# A nanobody at the surface of a bacterial ferredoxin domain

The starting design was a nanobody (VHH) that sat with its CDR3 loop along a strand of the target and its framework against a neighbouring helix. The target was a bacterial 2Fe-2S ferredoxin-type domain-containing protein. All structures and changes in binding described here were computed, and none was measured at the bench.

Target sequence: MTMVTFISADGENRLEVDAPAGAVLLEVAQAAGQPLEGTCEGQMACSTCHVIVDAADFDRLPRASEDEEDMLDLAAAATRTSRLACQIILSEQLDALTVRIPGEFNNMQGM

Starting nanobody: QVQLQESGGGLVQAGGSLRLSCTASGRTVSNFNFGWFRQAPGKDREFVAAIRWIDDSTDNAGSVKGRFTISRDNAKNTVYLQMNSLKPEDTAVYYCAALAFDEENPNRGRLYWGQGTQVTVSS

Co-folded model of the target and the binder:
Amino acid sequence: MTMVTFISADGENRLEVDAPAGAVLLEVAQAAGQPLEGTCEGQMACSTCHVIVDAADFDRLPRASEDEEDMLDLAAAATRTSRLACQIILSEQLDALTVRIPGEFNNMQGM
Amino acid sequence: QVQLQESGGGLVQAGGSLRLSCTASGRTVSNFNFGWFRQAPGKDREFVAAIRWIDDSTDNAGSVKGRFTISRDNAKNTVYLQMNSLKPEDTAVYYCAALAFDEENPNRGRLYWGQGTQVTVSS
Repeated sequence: MTMVTFISADGENRLEVDAPAGAVLLEVAQAAGQPLEGTCEGQMACSTCHVIVDAADFDRLPRASEDEEDMLDLAAAATRTSRLACQIILSEQLDALTVRIPGEFNNMQGM
Repeated sequence: QVQLQESGGGLVQAGGSLRLSCTASGRTVSNFNFGWFRQAPGKDREFVAAIRWIDDSTDNAGSVKGRFTISRDNAKNTVYLQMNSLKPEDTAVYYCAALAFDEENPNRGRLYWGQGTQVTVSS
């Protein structure tokens, strides 16, 4: 089991979820009702599953692929510790993972 | 401990309908979020639909919006997925998921998965 903590964009709400090893973080977030878009066509086709990984946990994850890094460059509010939730699989060695859900999508045209 | 049992899968022709059921046992259902996920052969498991316990609000994946409806019956500890206008692309194993919230700490929950039920849509 991995204890996943979801922190809201403003930092004011947190939800802790025990999830089984082998779960994909995007699935956990969607089951938990987190505001992540779940239909990237399953193929890393968009950056709507963007999360910001806690710095203490970031280096404990397998490194992002070049394709994931390219998609993160398109994400609003991406940071050094940003990942795509569809690419994070909860391993048996991972006891805890804290992520923050970034805010709403920013329209590049200024909505 | 919560256990989830899916039922209602089967073979259906394109354009047809099925209703999947998922029954939770092991504790009272009133503070569960429920969801449906599916996995086609050779593909990653993907989100289909969810219903929240707090307000019964629902969310559907874009690929099934307008065709699939999630609903719940708390008296029976059961969540349903009504699937209409089925397409061959809907062929998959469908999994029920439940997030069971702690009664004393509603900001903490545990995620459970069902064993899956096969849906096959023939052309």

Residues are numbered sequentially along each chain, without an antibody numbering scheme.

In the binder's CDR3, N107, G109 and L111 formed backbone hydrogen bonds with the backbone of the target strand at E16 and D18. Binder R108 made a salt bridge with target E16, while binder R110 made one with target D18 and lay against target M1. Hydrophobic contacts came from binder L99 on target V17 and A32, binder F101 on target L15, and binder L111 on target A19 and V28.

Framework residues F37, R45, F47 and W113 covered the target helix around E27, Q30 and A31, with R45 forming a salt bridge to E27. This design was the first baseline, the best design so far, from which a variant was made and against which it was judged.

## CDR3 along the target strand

The first variant changed N to Y at position 107, and predicted affinity decreased sharply. The asparagine had bonded to target E16 through its backbone, whereas the tyrosine variant could not be placed reliably on the target. Tyrosine offers the same backbone groups, so the original contact did not explain the loss. The baseline was kept.

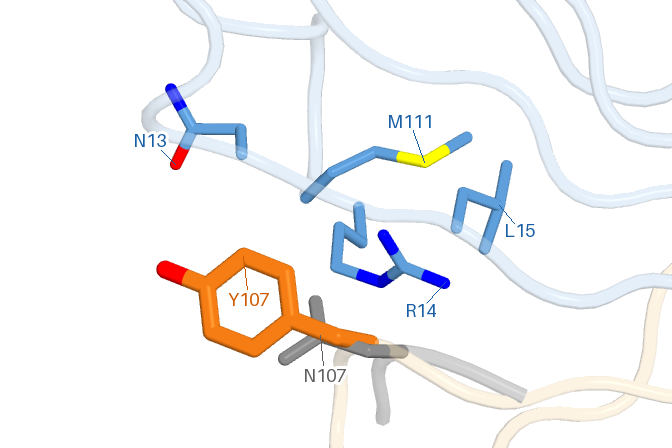
N to Y at binder position 107, with the old side chain in gray, the new one in orange, and target N13, R14, L15 and M111 in blue. Dashes in these pictures mark polar contacts in a single prediction; only those that persist from model to model count as bonds in the text.

Substituting R to K at position 108 together with G to K at position 109 made the modelled interaction much weaker. R108 had paired with target E16, and G109 had bonded to the backbone of E16 and D18; the variant gave no dependable binding geometry. A long side chain may have fitted poorly where glycine drew close to the strand, but the loss of arginine could also have mattered. Neither substitution was retained.

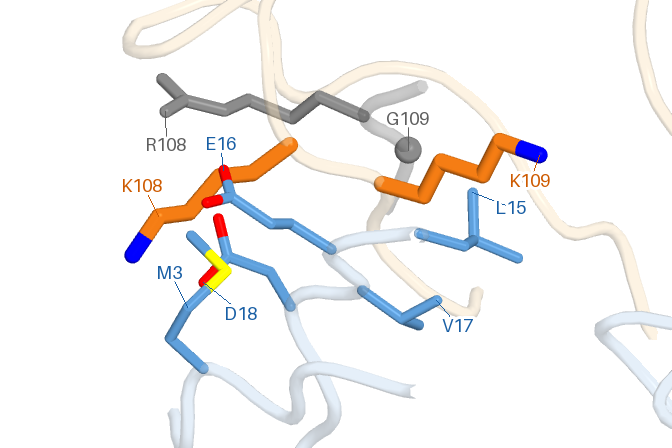
R to K at position 108 and G to K at position 109, overlaid on the earlier design's pose beside target M3 and L15 to D18.

## CDR2 at the helix and CDR3 at the strand

A variant combining A to L at position 50 with N to F at position 107 came out ahead in the prediction. In CDR2, A50 had made no consistent contact, whereas leucine reached target A31. F107 kept the backbone bond to target E16. Covering the methyl group of A31 with a larger hydrophobic side chain was a plausible benefit, although the two effects could not be separated. Both substitutions entered the baseline.

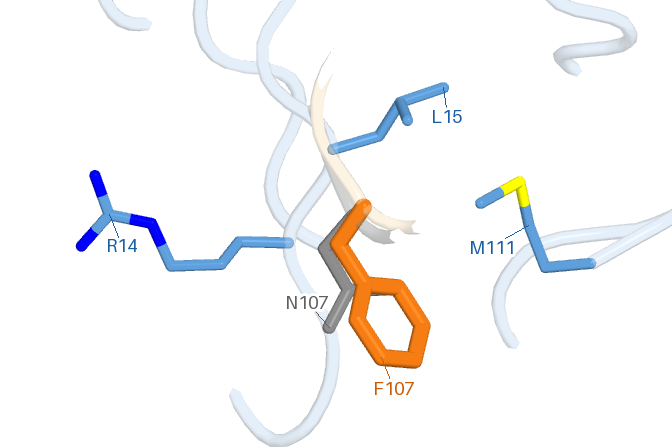
N to F at position 107, near target R14, L15 and M111.

Next came L to A at position 50 with F to G at position 107, a pair strongly disfavored by the calculation. Position 50 lost its contact with target A31, and so did binder F37 and L111, although G107 still bonded to the backbone of target E16. Poorer packing around the helix, a more flexible CDR3, or both may have been responsible. L50 and F107 stayed.

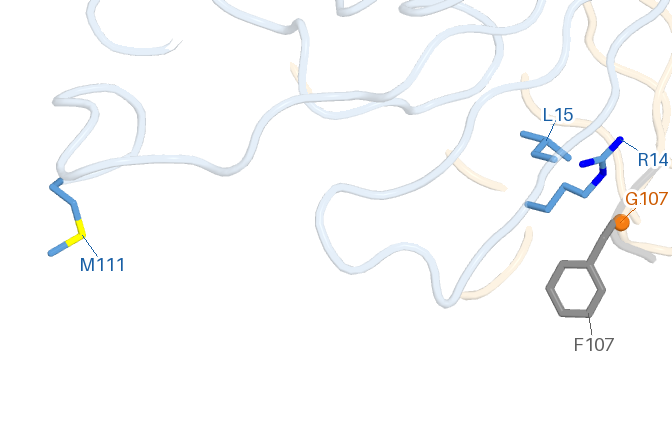
F to G at position 107, shown with target R14, L15 and M111.

Changing F to D at position 107 alone left predicted affinity about the same. Aspartate made the same backbone bond to target E16 as phenylalanine had. That such different residues performed alike suggested that the aromatic ring contributed little of its own here. The baseline kept F107.

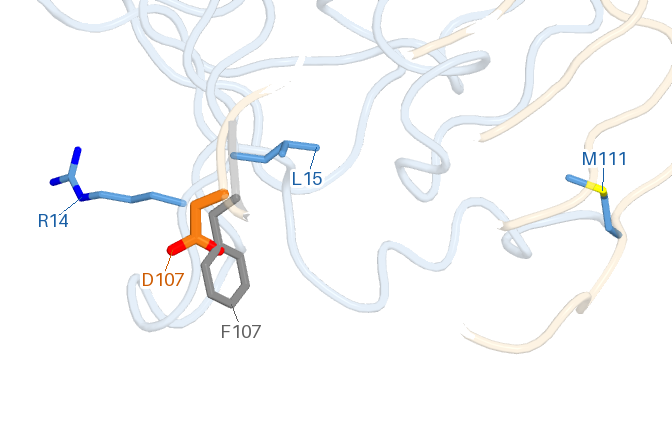
F to D at position 107, beside target R14, L15 and M111.

With L to Y at position 50 and R to Q at position 52, both in CDR2, predicted affinity was lower. Tyrosine extended the contact from target A31 to A32 and G33 and hydrogen-bonded to the G33 backbone. Meanwhile, glutamine lost the contact that R52 had made with target G110. The added contacts may have failed to offset the missing arginine, or the ring may itself have been a poor fit. The pair was dropped.

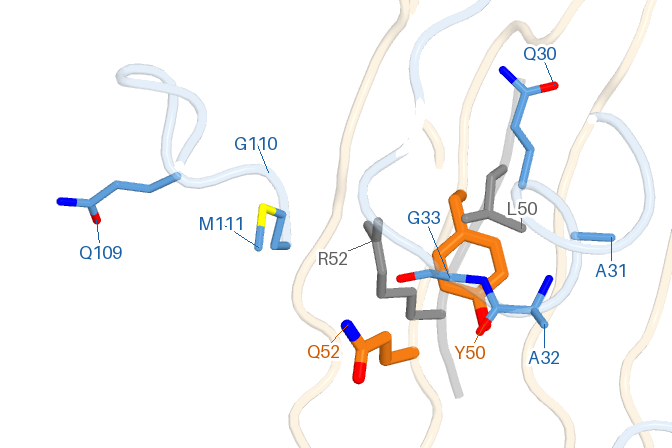
L to Y at position 50 and R to Q at position 52, with target Q30 to G33 and Q109 to M111.

## Charged and hydrophobic contacts of CDR3

The modelled interaction was essentially unchanged by R to K at position 110. Lysine still rested against target M1 and D18 but did not reproduce the salt bridge to D18. That bridge therefore seemed dispensable when a long, positively charged side chain remained. R110 was retained.

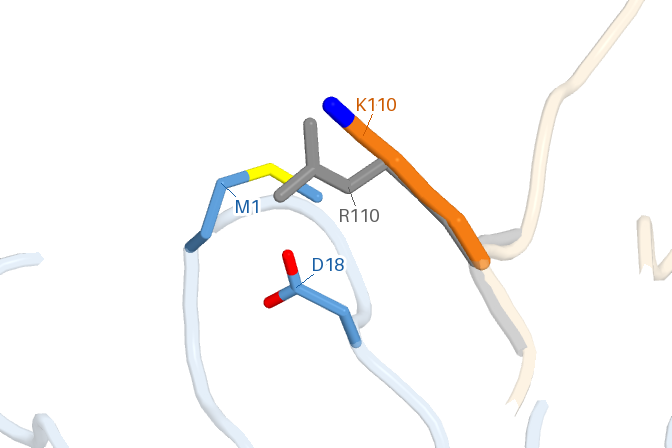
R to K at position 110, next to target M1 and D18.

The substitution L to K at position 99 lowered predicted affinity greatly. Leucine had lain against target V17 and A32, where strand and helix meet, and with lysine no trustworthy arrangement of the complex emerged. A likely reason was the cost of stripping water from a charged group to place it among nonpolar side chains. Leucine remained in the baseline.

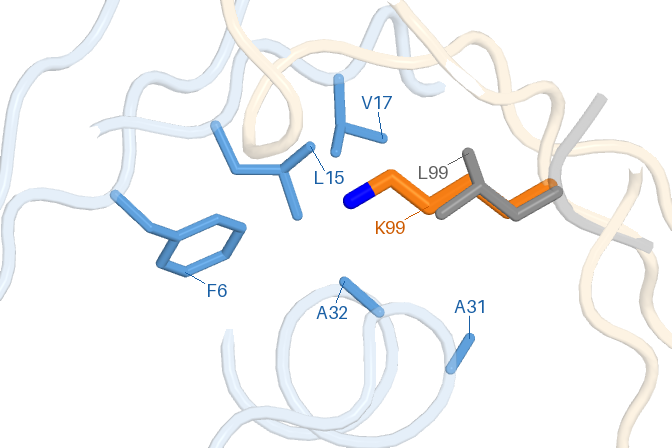
L to K at position 99, superimposed on the earlier design's pose among target F6, L15, V17, A31 and A32.

A variant carrying R to T at position 52 and L to N at position 111 came out far behind in the prediction. In the baseline, R52 touched target G110, while L111 covered target V28 and A31 and bonded to the backbone of D18. The variant's position on the target was too uncertain to assign contacts. A polar amide would probably suit that hydrophobic patch poorly, though the change in CDR2 could also have contributed. Both were discarded.

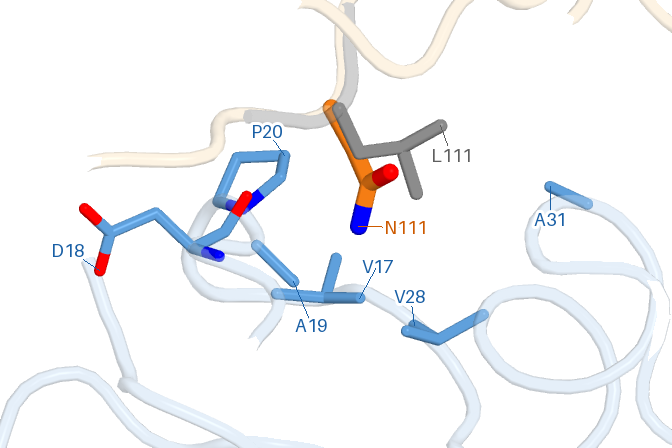
L to N at position 111, laid onto the earlier design's pose with target V17 to P20, V28 and A31.

Predicted affinity decreased with R to Y at position 110. Tyrosine stayed against target D18 but lost both the salt bridge and the contact with target M1, while binder R108 took up a salt bridge to D18. Since lysine had been tolerated, the result suggested that a flexible, positive side chain reaching M1 suited this site better than a rigid ring. The baseline did not change.

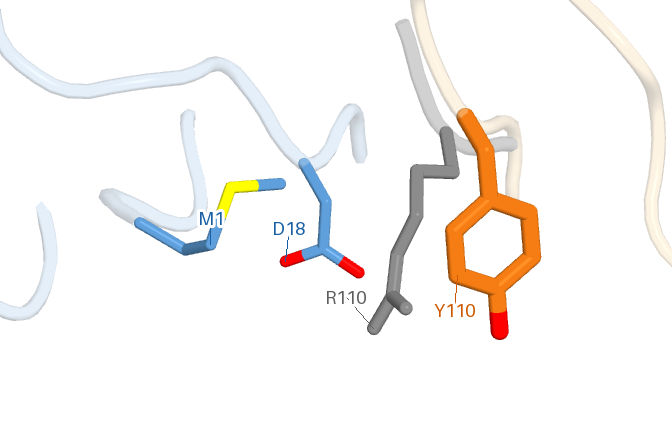
R to Y at position 110, with target M1 and D18.

Substituting D to Y at position 102 made the modelled interaction stronger. The aspartate had no lasting contact with the target, whereas tyrosine hydrogen-bonded to target D18. The salt bridge to D18 also passed from binder R110 to R108. Removing a negative charge near an acidic strand may have helped, as may the ring's longer reach. Y102 was carried forward.

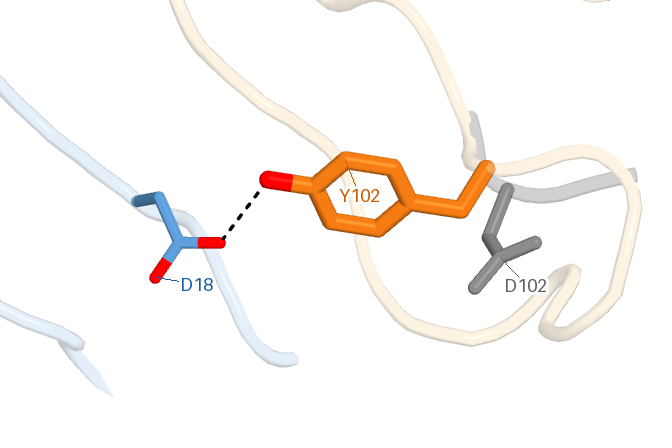
D to Y at position 102, beside target D18.

Against this new baseline, R to V at position 108 with R to F at position 110 was heavily disfavored by the calculation. V108 still touched target E16 but lost target M3 and the salt bridge to D18. F110 touched D18 but no longer target M1, and the hydrogen bond from binder Y102 disappeared as well. The acidic strand apparently favored long, positive partners, though the share of each substitution was unresolved. Both arginines were kept.

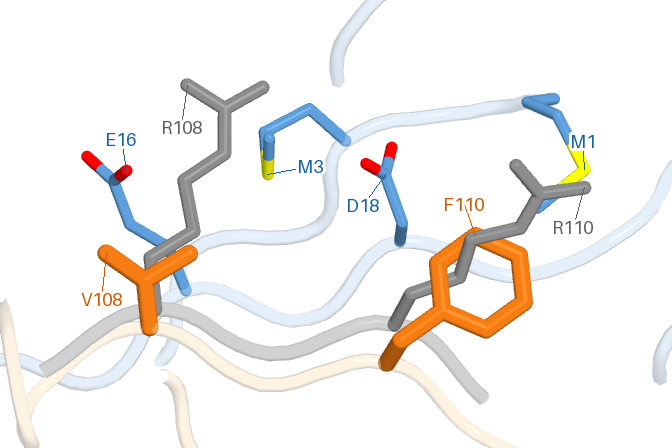
R to V at position 108 and R to F at position 110, with target M1, M3, E16 and D18.

Changing Y to F at position 102 made little difference to predicted affinity. Without the hydroxyl group, the ring only grazed target D18, and binder R110 regained its salt bridge there. Either that bridge compensated, or the earlier gain owed more to replacing aspartate with a neutral ring than to the hydrogen bond. Tyrosine stayed.

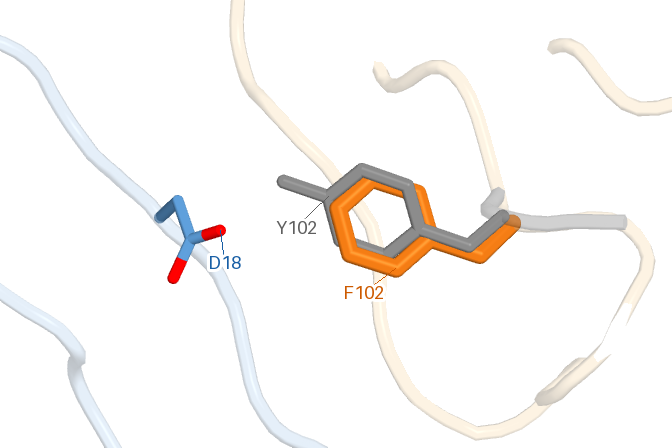
Y to F at position 102, near target D18.

## The helix end and the adjoining strand

Predicted affinity was far lower with L to Q at position 50 and L to Y at position 99. L50 had covered target A31, and L99 had covered target V17 and A32, but the variant could not be positioned with any certainty. Added polarity at one site and added bulk at the other may each have disturbed this nonpolar surface. Neither substitution was adopted.

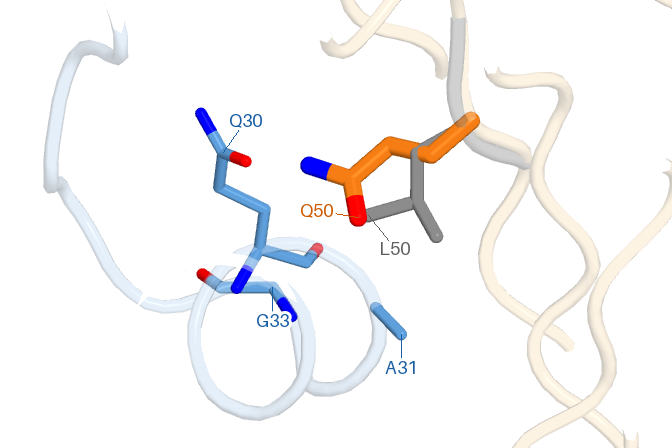
L to Q at position 50, overlaid on the earlier design's pose near target Q30, A31 and G33.

When L to Y at position 99 was paired with F to W at position 107, the modelled interaction became much weaker. Y99 kept the contacts with target V17 and A32, added L15 and hydrogen-bonded to the E16 backbone, while W107 preserved its own backbone bond to E16. These contacts did not account for the decline. Tyrosine at 99 was common to both of these variants, which cast suspicion on it without isolating it. The baseline stood.

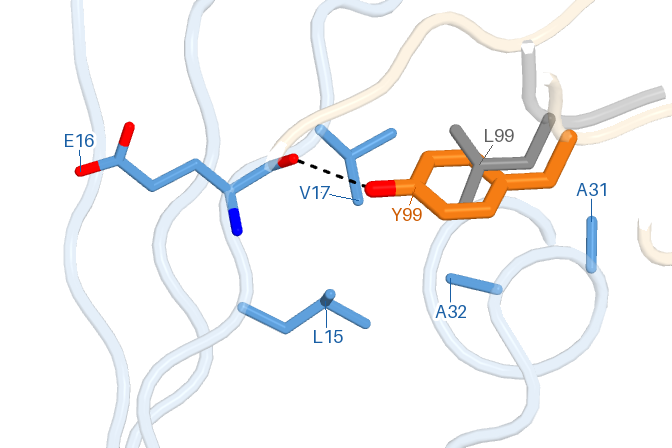
L to Y at position 99, among target L15, E16, V17, A31 and A32.

The single substitution R to N at position 52 produced a large decrease in predicted affinity. In the current baseline, arginine hydrogen-bonded to the backbone of target G33, just beyond the helix. Asparagine made no persistent contact, probably because it was too short to span the gap. This agreed with the earlier losses in paired variants that replaced R52, and arginine was retained.

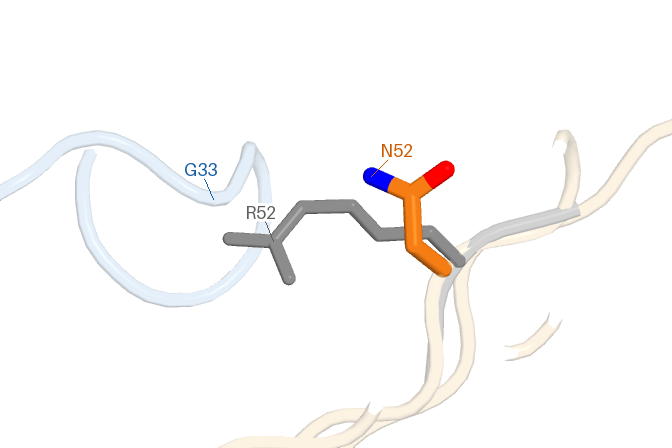
R to N at position 52, with target G33.

A variant with L to V at position 50 came out level with the baseline in the prediction. Where leucine had rested on target A31, valine only brushed Q30, A31 and G33. However, binder N33 gained a hydrogen bond to the backbone of target A32, and binder R52 settled against target G33. These adjustments may have made up for the smaller side chain. L50 was kept.

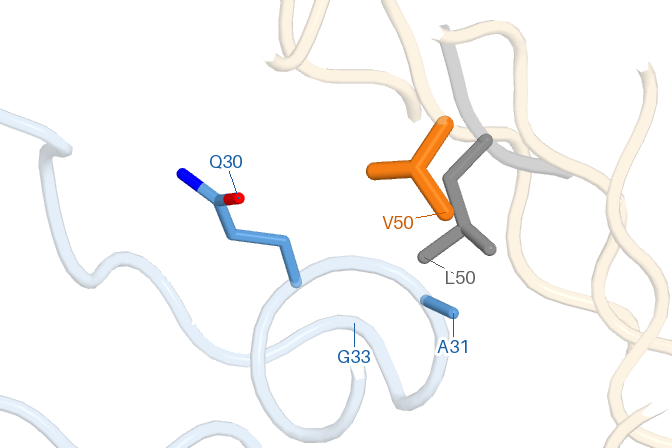
L to V at position 50, beside target Q30, A31 and G33.

## The interface rim in CDR3 and CDR1

The combination of F to Y at position 107 and R to E at position 110 was disfavored by the calculation. Y107 kept the backbone bond to target E16, and E110 still lay against target M1 and D18. Repulsion between glutamate and D18 was a reasonable explanation, but tyrosine at 107 had fared poorly in the starting design and could also have contributed. The pair was set aside.

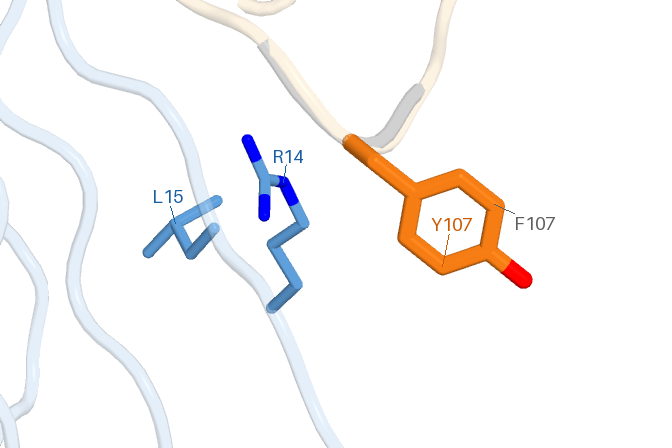
F to Y at position 107, near target R14 and L15.

With N to T at position 33, in CDR1, predicted affinity increased. Asparagine had made only glancing contact with target A31 and A32, and threonine merely skimmed A31. Its smaller, partly nonpolar side chain might sit more comfortably beside these alanines, but the contacts offered no clear explanation. T33 joined the baseline.

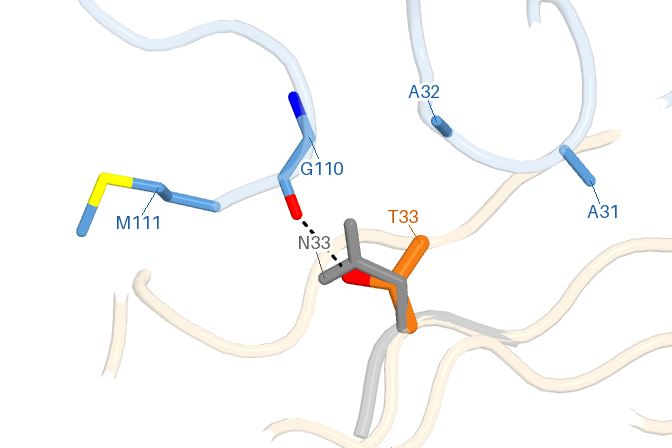
N to T at position 33, with target A31, A32, G110 and M111.

## The whole interface

The best design overall carried N to T at position 33, A to L at position 50, D to Y at position 102 and N to F at position 107. Its predicted affinity was much higher than that of the starting design, and its interface was modelled with confidence.

Final nanobody: QVQLQESGGGLVQAGGSLRLSCTASGRTVSNFTFGWFRQAPGKDREFVALIRWIDDSTDNAGSVKGRFTISRDNAKNTVYLQMNSLKPEDTAVYYCAALAFYEENPFRGRLYWGQGTQVTVSS

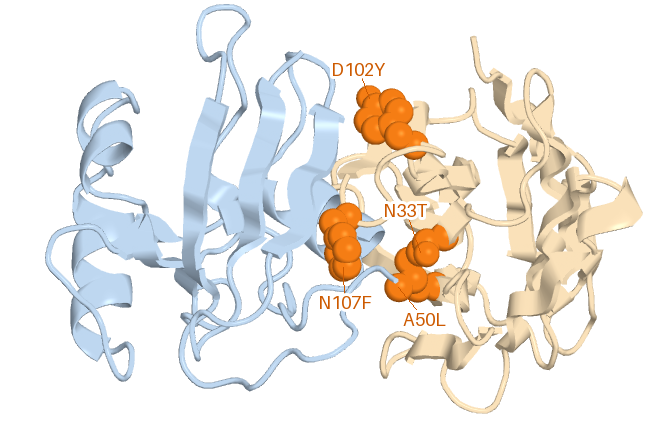
The final complex, with the target in pale blue, the binder in pale orange, and side chains that differ from the start as orange spheres.

The predictions favored a binder that paired its backbone with the target strand at E16 and D18 through positions 107, 109 and 111, while covering the adjacent nonpolar surface. That cover came from binder L99 on target V17 and A32, F101 on target L15, and L111 on target V28 and A31, with leucine or valine at position 50 near A31. Framework F37, R45, F47 and W113 met the helix, although they, like F101, were never varied.

Around this core, the calculation preferred arginine at binder position 52, reaching target G33, and long, positive side chains facing the acidic strand: arginine at 108, and arginine or lysine at 110. It favored tyrosine or phenylalanine at 102 and threonine at 33, and accepted phenylalanine or aspartate at 107.

The clearest substitutions to avoid, each disfavored on its own, were lysine at 99, asparagine at 52, tyrosine at 110 and, in the starting design, tyrosine at 107. Paired variants also argued, less directly, against tyrosine at 50 or 99, polar residues at 50 or 111, a large side chain in place of G109, and a negative charge facing target D18.